The target was a hemerythrin-like domain-containing protein from unclassified Bacteroidota.

Target sequence: MAKTFIKWTNNLSVKIEELDNQHKKLFDIINELYGAFMENKHKEITKKILSELAEYTHTHFSLEEKYFMLYNYPSKEEHIKQHSEFINSVKDFLIEFERNPDALTFKLMTFIQKWINNHIQFTDKLYSDFLLSKGLN

Starting minibinder: QFNFNLPYSKMNLPFMEVYAQGAELNISIDPDDPDLEFWEDQLEMLKKILKVLKKRGGKKVKKLTKRLKRTKKTVEKIIARQ

The two are predicted to dock like this:
């Protein structure tokens, strides 16, 4: 059964347990959203999951940004900008989903695929080496 | 306009494209992941989608078919080297 959009592997680890656990939780929510689209679940279920994604992403980004400020991560401004762009995009998808739930599936999943491929795979890895050098684990 | 009530509603073109995106993403993340069951499930679904696409025509179907055949070949190589 192909109900998993993204599988966690240790290649995604930033070697900081709390952040890895939050990334795993994000993946659980993304896979739940994927399942709702692929099984054509009622729009209220899909809307709730998308709202959960937006809320948990705020929590996760706040933790990362806390560490960036605490340790003065050199690329913090660019990273925070990417966080803001993701949050704004998810909010826009929530609004569009309310108006037209059937048109959303491909656009949203394409957006999420690009985000995972660029941000979690590469951009988050850049802070891993820096934060580890400051003694975080 | 989707018809989610077709017998193969999970197999319409937007869902097939989303599946292709997920398969490609997981290949990008870790093509050496040892979870053979995961890769075999990926391969089985790629075969099902390609079977459905074989019966359809059009430019978008042709492009998606090429994409999925490439992805299927990659997953086959991953399985073979386990």
């Amino acid at each position: 059964m192909a109900k998993t959009f993204i599988k966690w592997t240790n290649n995604l680890s930033v070697k900081i347990e709390e952040l890895d656990n939050q990334h795993k939780k994000l993946f659980d929510i993304i896979n739940e959203l994927y399942g709702a689209f692929m099984e054509n679940k009622h729009k209220e279920i899909t809307k709730k999951i998308l709202s959960e994604l937006a809320e948990y992403t705020h929590t996760h980004f706040s933790l990362e940004e806390k560490y960036f400020m605490l340790y003065n991560y050199p690329s913090k401004e660019e990273h925070i900008k990417q966080h803001s762009e993701f949050i704004n995009s998810v909010k826009d998808f929530l609004i569009e989903f309310e108006r037209n739930p059937d048109a959303l599936t491909f656009k949203l999943m394409t957006f999420i695929q690009k985000w995972i491929n660029n941000h979690i795979q590469f951009t988050d890895k850049l802070y891993s080496d820096f934060l580890l050098s400051k003694g975080l684990n | 306009q989707f018809n989610f009530n077709l017998p193969y509603s999970k197999m319409n073109l937007p869902f097939m494209e989303v599946y292709a995106q997920g398969a490609e993403l997981n290949i990008s993340i870790d093509p050496d992941d040892p979870d053979l069951e995961f890769w075999e499930d990926q391969l089985e679904m790629l075969k099902k989608i390609l079977k459905v696409l074989k019966k359809r025509g059009g430019k978008k179907v042709k492009k998606l078919t090429k994409r999925l055949k490439r992805t299927k070949k990659t997953v086959e190589k991953i399985i073979a080297r386990q």

All the structures and binding effects here came from computation, and none was measured.

The first round changed isoleucine 29 to tryptophan in the binder's first helix, which unfavorably shifted predicted binding. Ile29 had rested against the target's Leu12 and hydrogen bonded through its backbone to Asn11. Tryptophan kept both, reached Phe27 and formed hydrogen bonds with Asn117 and Gln121. But the binder moved, and its Leu25, Ser28 and Asp33 lost touch with the target's Ile116, Gln121 and Thr9, respectively. Making room for the large ring apparently cost more than it returned, so the starting design remained the incumbent, the best so far.

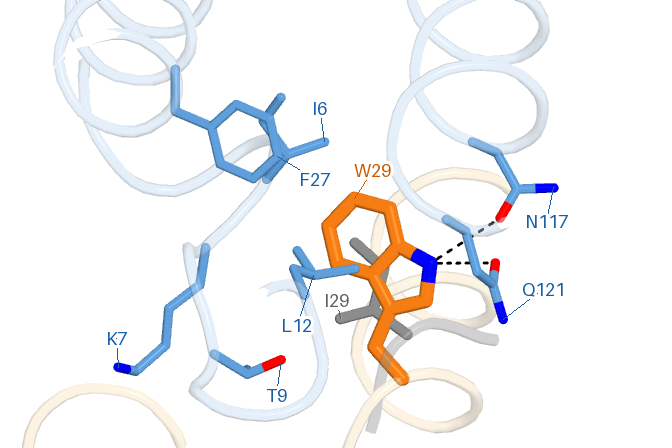
Isoleucine 29 to tryptophan near the target's Leu12, Phe27, Asn117 and Gln121, with the old side chain gray, the new one orange and target residues blue. Only one of the repeated predictions is pictured each time, with dashes for its possible hydrogen bonds; only those that persist from model to model count as bonds in the text.

In round two, the variant combining glutamine 21 to aspartate with methionine 45 to glutamate was predicted to reduce affinity sharply. It had no dependable placement on the target and was dropped. Gln21, in the first helix, had only grazed the target's Thr110 and Gln113, while Met45, in the second, had no consistent contact. Those contacts explain little, though aspartate's poor fit in helices may have mattered.

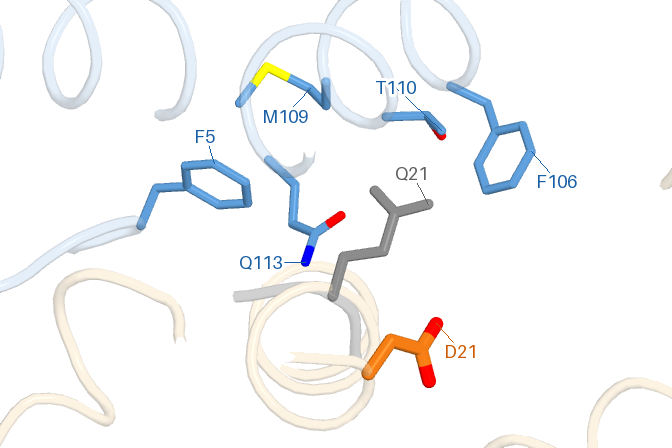
Glutamine 21 to aspartate, overlaid on the earlier pose, near the target's Thr110 and Gln113.

The short version for round three, phenylalanine 4 to histidine with glutamine 42 to leucine: much worse predicted binding. No credible complex emerged, and the incumbent stayed. The binder's Phe4, in a loop, had just brushed the target's Asn40, and its Gln42, in the second helix, had no regular partner on the target. The contacts left this loss unexplained.

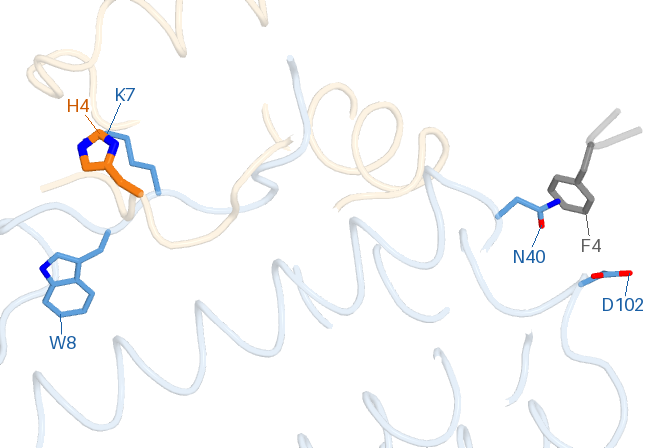
Phenylalanine 4 to histidine, overlaid on the earlier pose, near the target's Asn40.

Round four paired proline 14 to glutamate with glutamine 21 to glutamate, and predicted binding went up. Both sat in the first helix. Pro14 had hardly reached the target's Phe106, whereas Glu14 settled against it, plausibly using the nonpolar stem of its side chain. Glu21 skimmed Thr110 and Gln113 as glutamine had. Glutamate also suits helices well, but neither substitution could be credited separately. The pair became the incumbent.

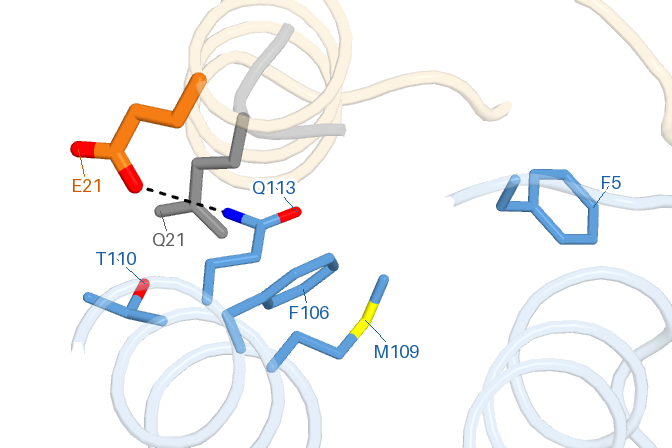
Glutamine 21 to glutamate near the target's Thr110 and Gln113.

In round five, tyrosine 19 to aspartate and leucine 25 to isoleucine, placed together in the incumbent, shifted predicted binding very unfavorably. The variant lacked a reliable pose and was discarded. In the first helix, Tyr19 had leaned on the target's Phe5, and Leu25 had nestled among Ile6, Gln113, Ile116 and Asn117. Aspartate replaced an aromatic surface with a charge, while isoleucine moved the side chain's branch closer to the backbone. Either could have spoiled the fit.

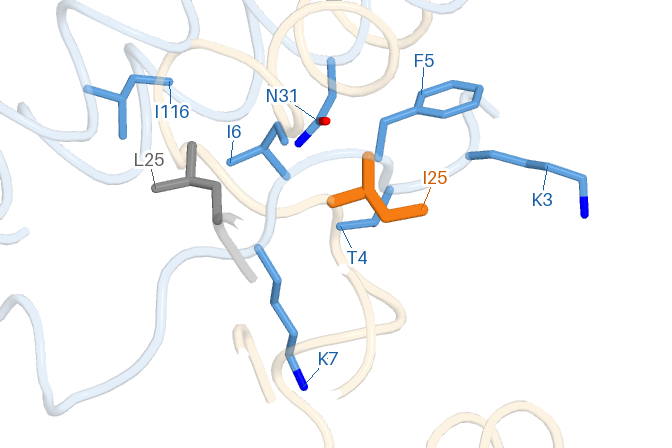
Leucine 25 to isoleucine, overlaid on the earlier pose, near the target's Ile6 and Ile116.

Round six's variant, valine 18 to isoleucine with aspartate 30 to asparagine, was strongly affinity-reducing in the modelled complex. Its position was uncertain, and it went no further. The binder's Val18 had lain against the target's Phe106 and Met109, with a backbone hydrogen bond to Gln113. Asp30, in the loop after the first helix, had hydrogen bonded to Thr9 and Asn11. Extra bulk at 18 may have crowded a snug site, or removing the charge at 30 may have weakened those bonds.

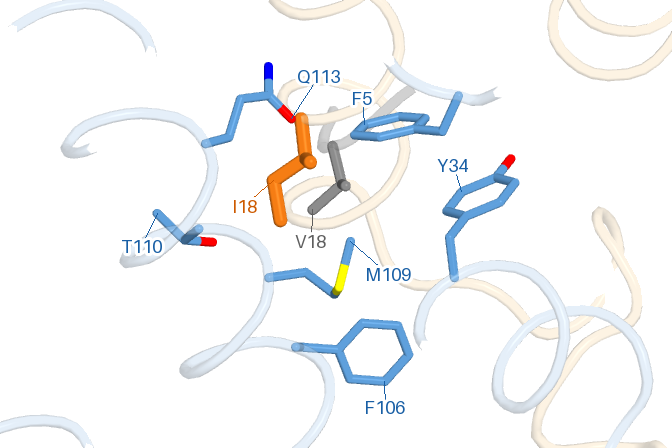
Valine 18 to isoleucine near the target's Phe106, Met109 and Gln113.

For round seven, phenylalanine 15 to tyrosine with leucine 25 to lysine, the prediction was simple: binding was expected to be far weaker. With no convincing pose, the variant left the incumbent in place. Phe15, in the first helix, had pressed against the target's Met38 and Phe106, nonpolar neighbors with little to offer a hydroxyl. Lysine brought a charge to the spot beside Ile6 and Ile116. Both substitutions put polar groups into greasy surroundings, a plausible reason for the loss.

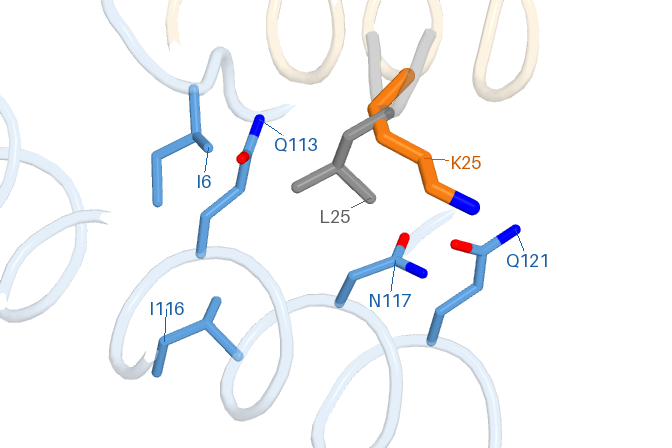
Leucine 25 to lysine near the target's Ile6, Gln113, Ile116 and Asn117.

With leucine 6 to isoleucine and glutamate 14 to arginine in round eight, predicted binding stayed about the same. The binder's loop residue 6 went from grazing the target's Met38 to resting on it, and its Phe4 gained contact with the target's Phe5. Arg14 lay against Phe106 as glutamate had. Tolerance of the reversed charge suggested that a long stem mattered more there than its tip, although the two substitutions might have offset each other. Neither was kept.

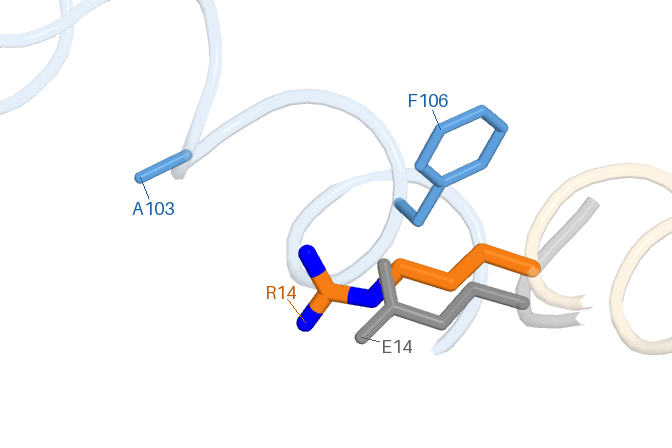
Glutamate 14 to arginine beside the target's Ala103 and Phe106.

Round nine put asparagine 26 to alanine into the incumbent and left predicted binding roughly where it was. Asn26, in the first helix, had hydrogen bonded to the backbone of the target's Phe5 and Lys7, while alanine made no lasting contact. Elsewhere, the binder's Phe15 picked up Tyr34 and Phe37, and its Val18 picked up Phe5. That added packing, or alanine's liking for helices, may have compensated for the missing bonds. The incumbent kept its asparagine.

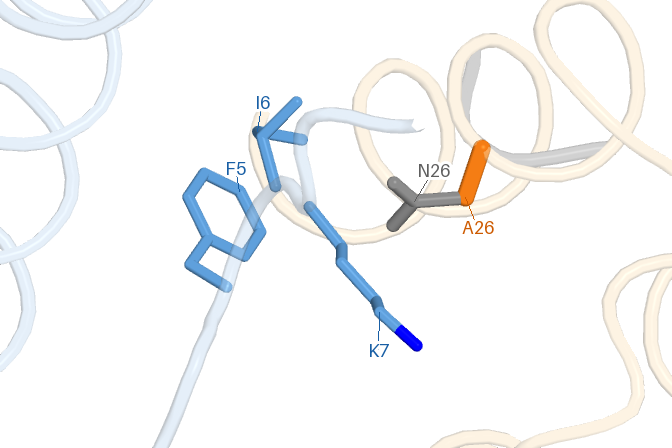
Asparagine 26 to alanine beside the target's Phe5, Ile6 and Lys7.

In round ten, leucine 25 to histidine with asparagine 26 to phenylalanine was computed to lower affinity substantially. The pair gave no trustworthy complex and was set aside. Histidine put a polar ring where leucine had met the target's Ile6 and Ile116, and phenylalanine put a bulky one where asparagine had met the target's backbone. Since alanine had been tolerated at 26, crowding or the loss of leucine seemed a better explanation than missing hydrogen bonds.

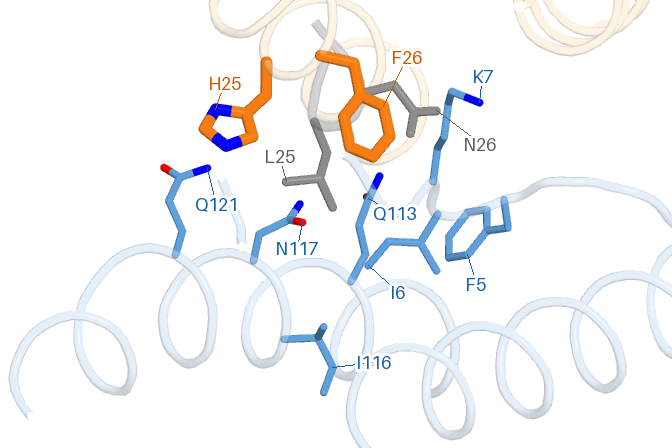
Leucine 25 to histidine and asparagine 26 to phenylalanine near the target's Phe5, Ile6, Lys7 and Ile116.

Round eleven, glycine 22 to proline with aspartate 30 to glutamate, came down to this: much poorer predicted binding. No pose was well supported, so the incumbent stood. The binder's Gly22 had lightly touched the target's Ile6 and Gln113 from within the first helix, where proline would be expected to disrupt backbone hydrogen bonding. Glutamate kept Asp30's charge, but its extra length may have overshot Thr9 and Asn11.

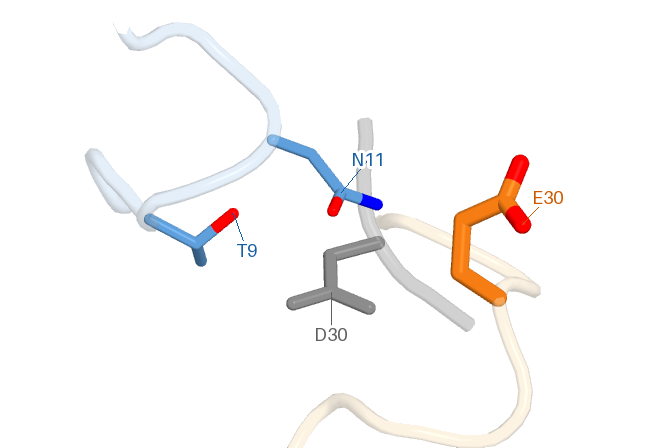
Aspartate 30 to glutamate, overlaid on the earlier pose, beside the target's Thr9 and Asn11.

When round twelve combined glutamate 21 to asparagine with phenylalanine 38 to glutamate, predicted binding fell steeply. The variant could not be placed with confidence and was dropped. Glu21 had made only glancing contacts, but Phe38, in the second helix, had lain against the target's Thr4 and Lys7. Glutamate might complement a lysine's charge, yet it lacks a ring to cover the lysine's hydrocarbon stem. Asparagine may also have weakened the first helix.

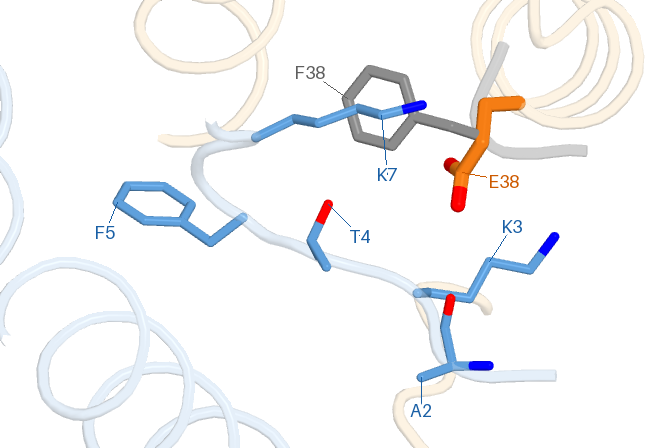
Phenylalanine 38 to glutamate near the target's Lys3, Thr4 and Lys7.

In round thirteen, serine 28 to arginine moved the incumbent's predicted binding in an unfavorable direction. Ser28, late in the first helix, had hydrogen bonded to the target's Gln121, which arginine merely brushed. The binder's Val18 also lost Met109, and its Leu25 lost Ile116. A short hydroxyl side chain seemed to fit this spot better than a long, charged one, and serine stayed.

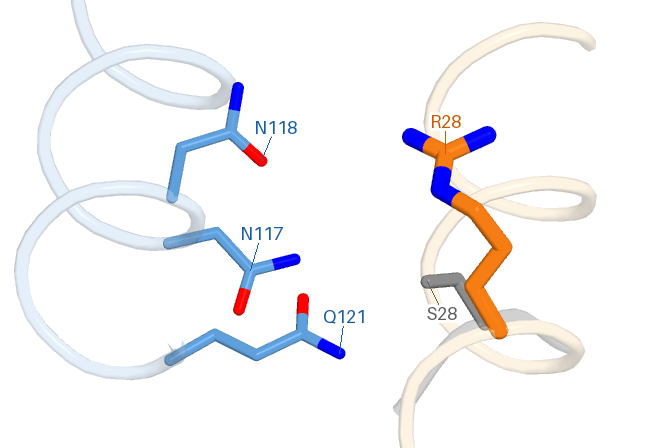
Serine 28 to arginine near the target's Asn117, Asn118 and Gln121.

Round fourteen's variant, asparagine 26 to aspartate with isoleucine 29 to valine, carried a large predicted cost in affinity. It yielded no secure pose and was not kept. Unlike the binder's Asn26, aspartate cannot donate a side-chain hydrogen bond, and it may have placed a charge against the target's backbone carbonyls, a penalty alanine would have escaped. Valine, meanwhile, offered less surface to the target's Leu12.

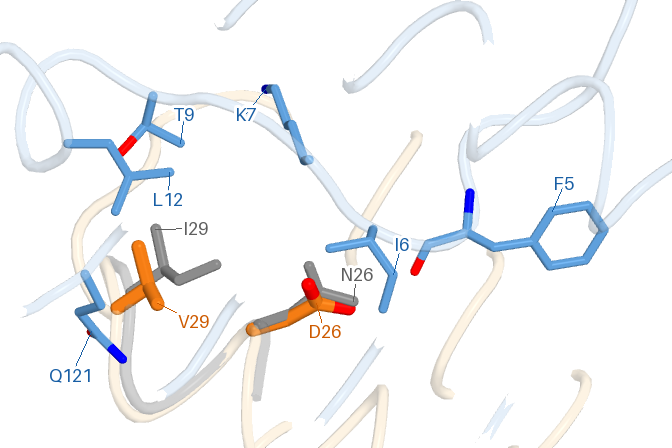
Asparagine 26 to aspartate and isoleucine 29 to valine, overlaid on the earlier pose, near the target's Phe5, Lys7 and Leu12.

In brief, round fifteen's aspartate 30 to asparagine with aspartate 33 to glutamate meant much worse computed binding. Both loop residues still touched the target, but Asn30 lost the hydrogen bond to Thr9 while keeping the one to Asn11. Glu33 stayed against Lys7 and Thr9 without the salt bridge to Lys7. The binder's Ser28 also let go of Gln121. The loop appeared to depend on exact charge and reach, and the incumbent kept both aspartates.

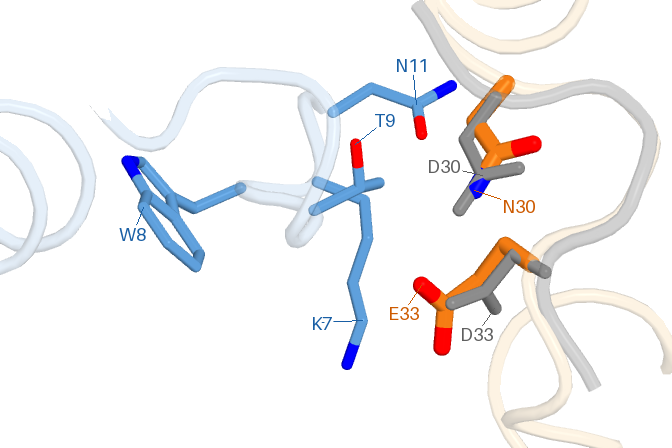
Aspartate 30 to asparagine and aspartate 33 to glutamate near the target's Lys7, Thr9 and Asn11.

With asparagine 3 to leucine in round sixteen, predicted binding rose. Asn3, in the binder's opening loop, had no stable target contact, and leucine only grazed Met38. The larger changes came in the first helix, where Phe15 gained the target's Phe37, Val18 gained Phe5 and Tyr19 gained Tyr34. Leucine may have helped indirectly by settling this nonpolar face, though similar gains in round nine had brought no net benefit. This variant became the incumbent.

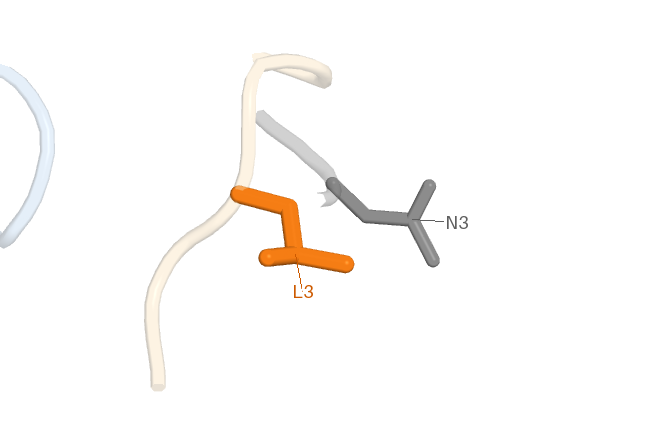
Asparagine 3 to leucine, with no target residue close enough to be drawn.

Round seventeen introduced glutamate 21 to proline into the incumbent, shifting predicted binding heavily for the worse. No reliable pose remained, and the substitution was dropped. Glu21 had only skimmed the target's Thr110, Gln113 and Lys114, so the likelier cause was proline distorting the helix between the binder's Val18 and Leu25. That reading also fitted the earlier variants here, since glutamate favors helices and aspartate and asparagine do so much less.

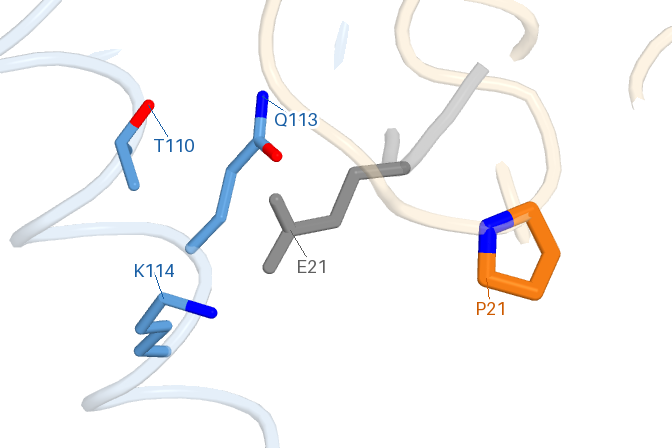
Glutamate 21 to proline, overlaid on the earlier pose, near the target's Thr110, Gln113 and Lys114.

The best design overall came from round sixteen and carried asparagine 3 to leucine, proline 14 to glutamate and glutamine 21 to glutamate. It had a confidently modelled interface and was predicted to bind far better than the starting design.

Final sequence: QFLFNLPYSKMNLEFMEVYAEGAELNISIDPDDPDLEFWEDQLEMLKKILKVLKKRGGKKVKKLTKRLKRTKKTVEKIIARQ

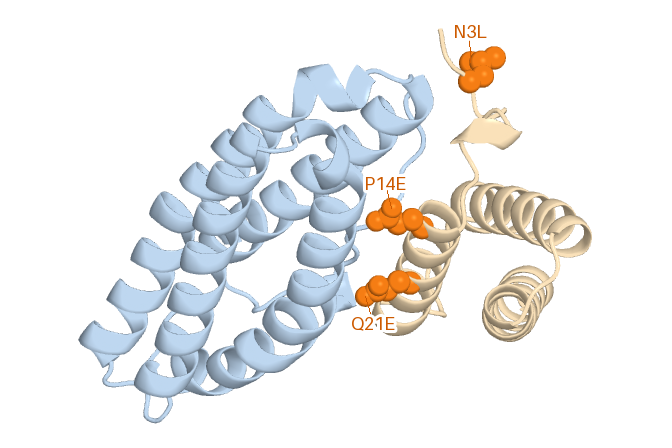
The final complex, with the target pale blue, the binder pale orange and side chains that differ from the start shown as orange spheres.

For this target, the predictions favored an intact first helix with a closely fitted nonpolar face. The binder's Phe15, Val18 and Tyr19 covered the patch formed by the target's Phe5, Tyr34, Phe37, Phe106 and Met109, with Leu25 against Ile6 and Ile116, and Ile29 against Leu12 and Phe27. Leucine was preferred to asparagine at binder position 3, and long, helix-friendly side chains suited 14 and 21.

Beyond that face, the models favored short polar side chains: Ser28 for the target's Gln121, Asp30 for Thr9 and Asn11, and Asp33 for Lys7. The binder's Asp35 and Asp41 added salt bridges to Lys7 and Lys3, though neither was varied, and Phe38 laid its ring against Thr4 and Lys7. Position 26 accepted asparagine or alanine.

The clearest things to avoid were proline within the first helix and bulky replacements at 28 or 29. Paired substitutions also cautioned, with less certainty, against replacing Leu25, adding polarity to the nonpolar face, or altering the length or charge of Asp30 and Asp33.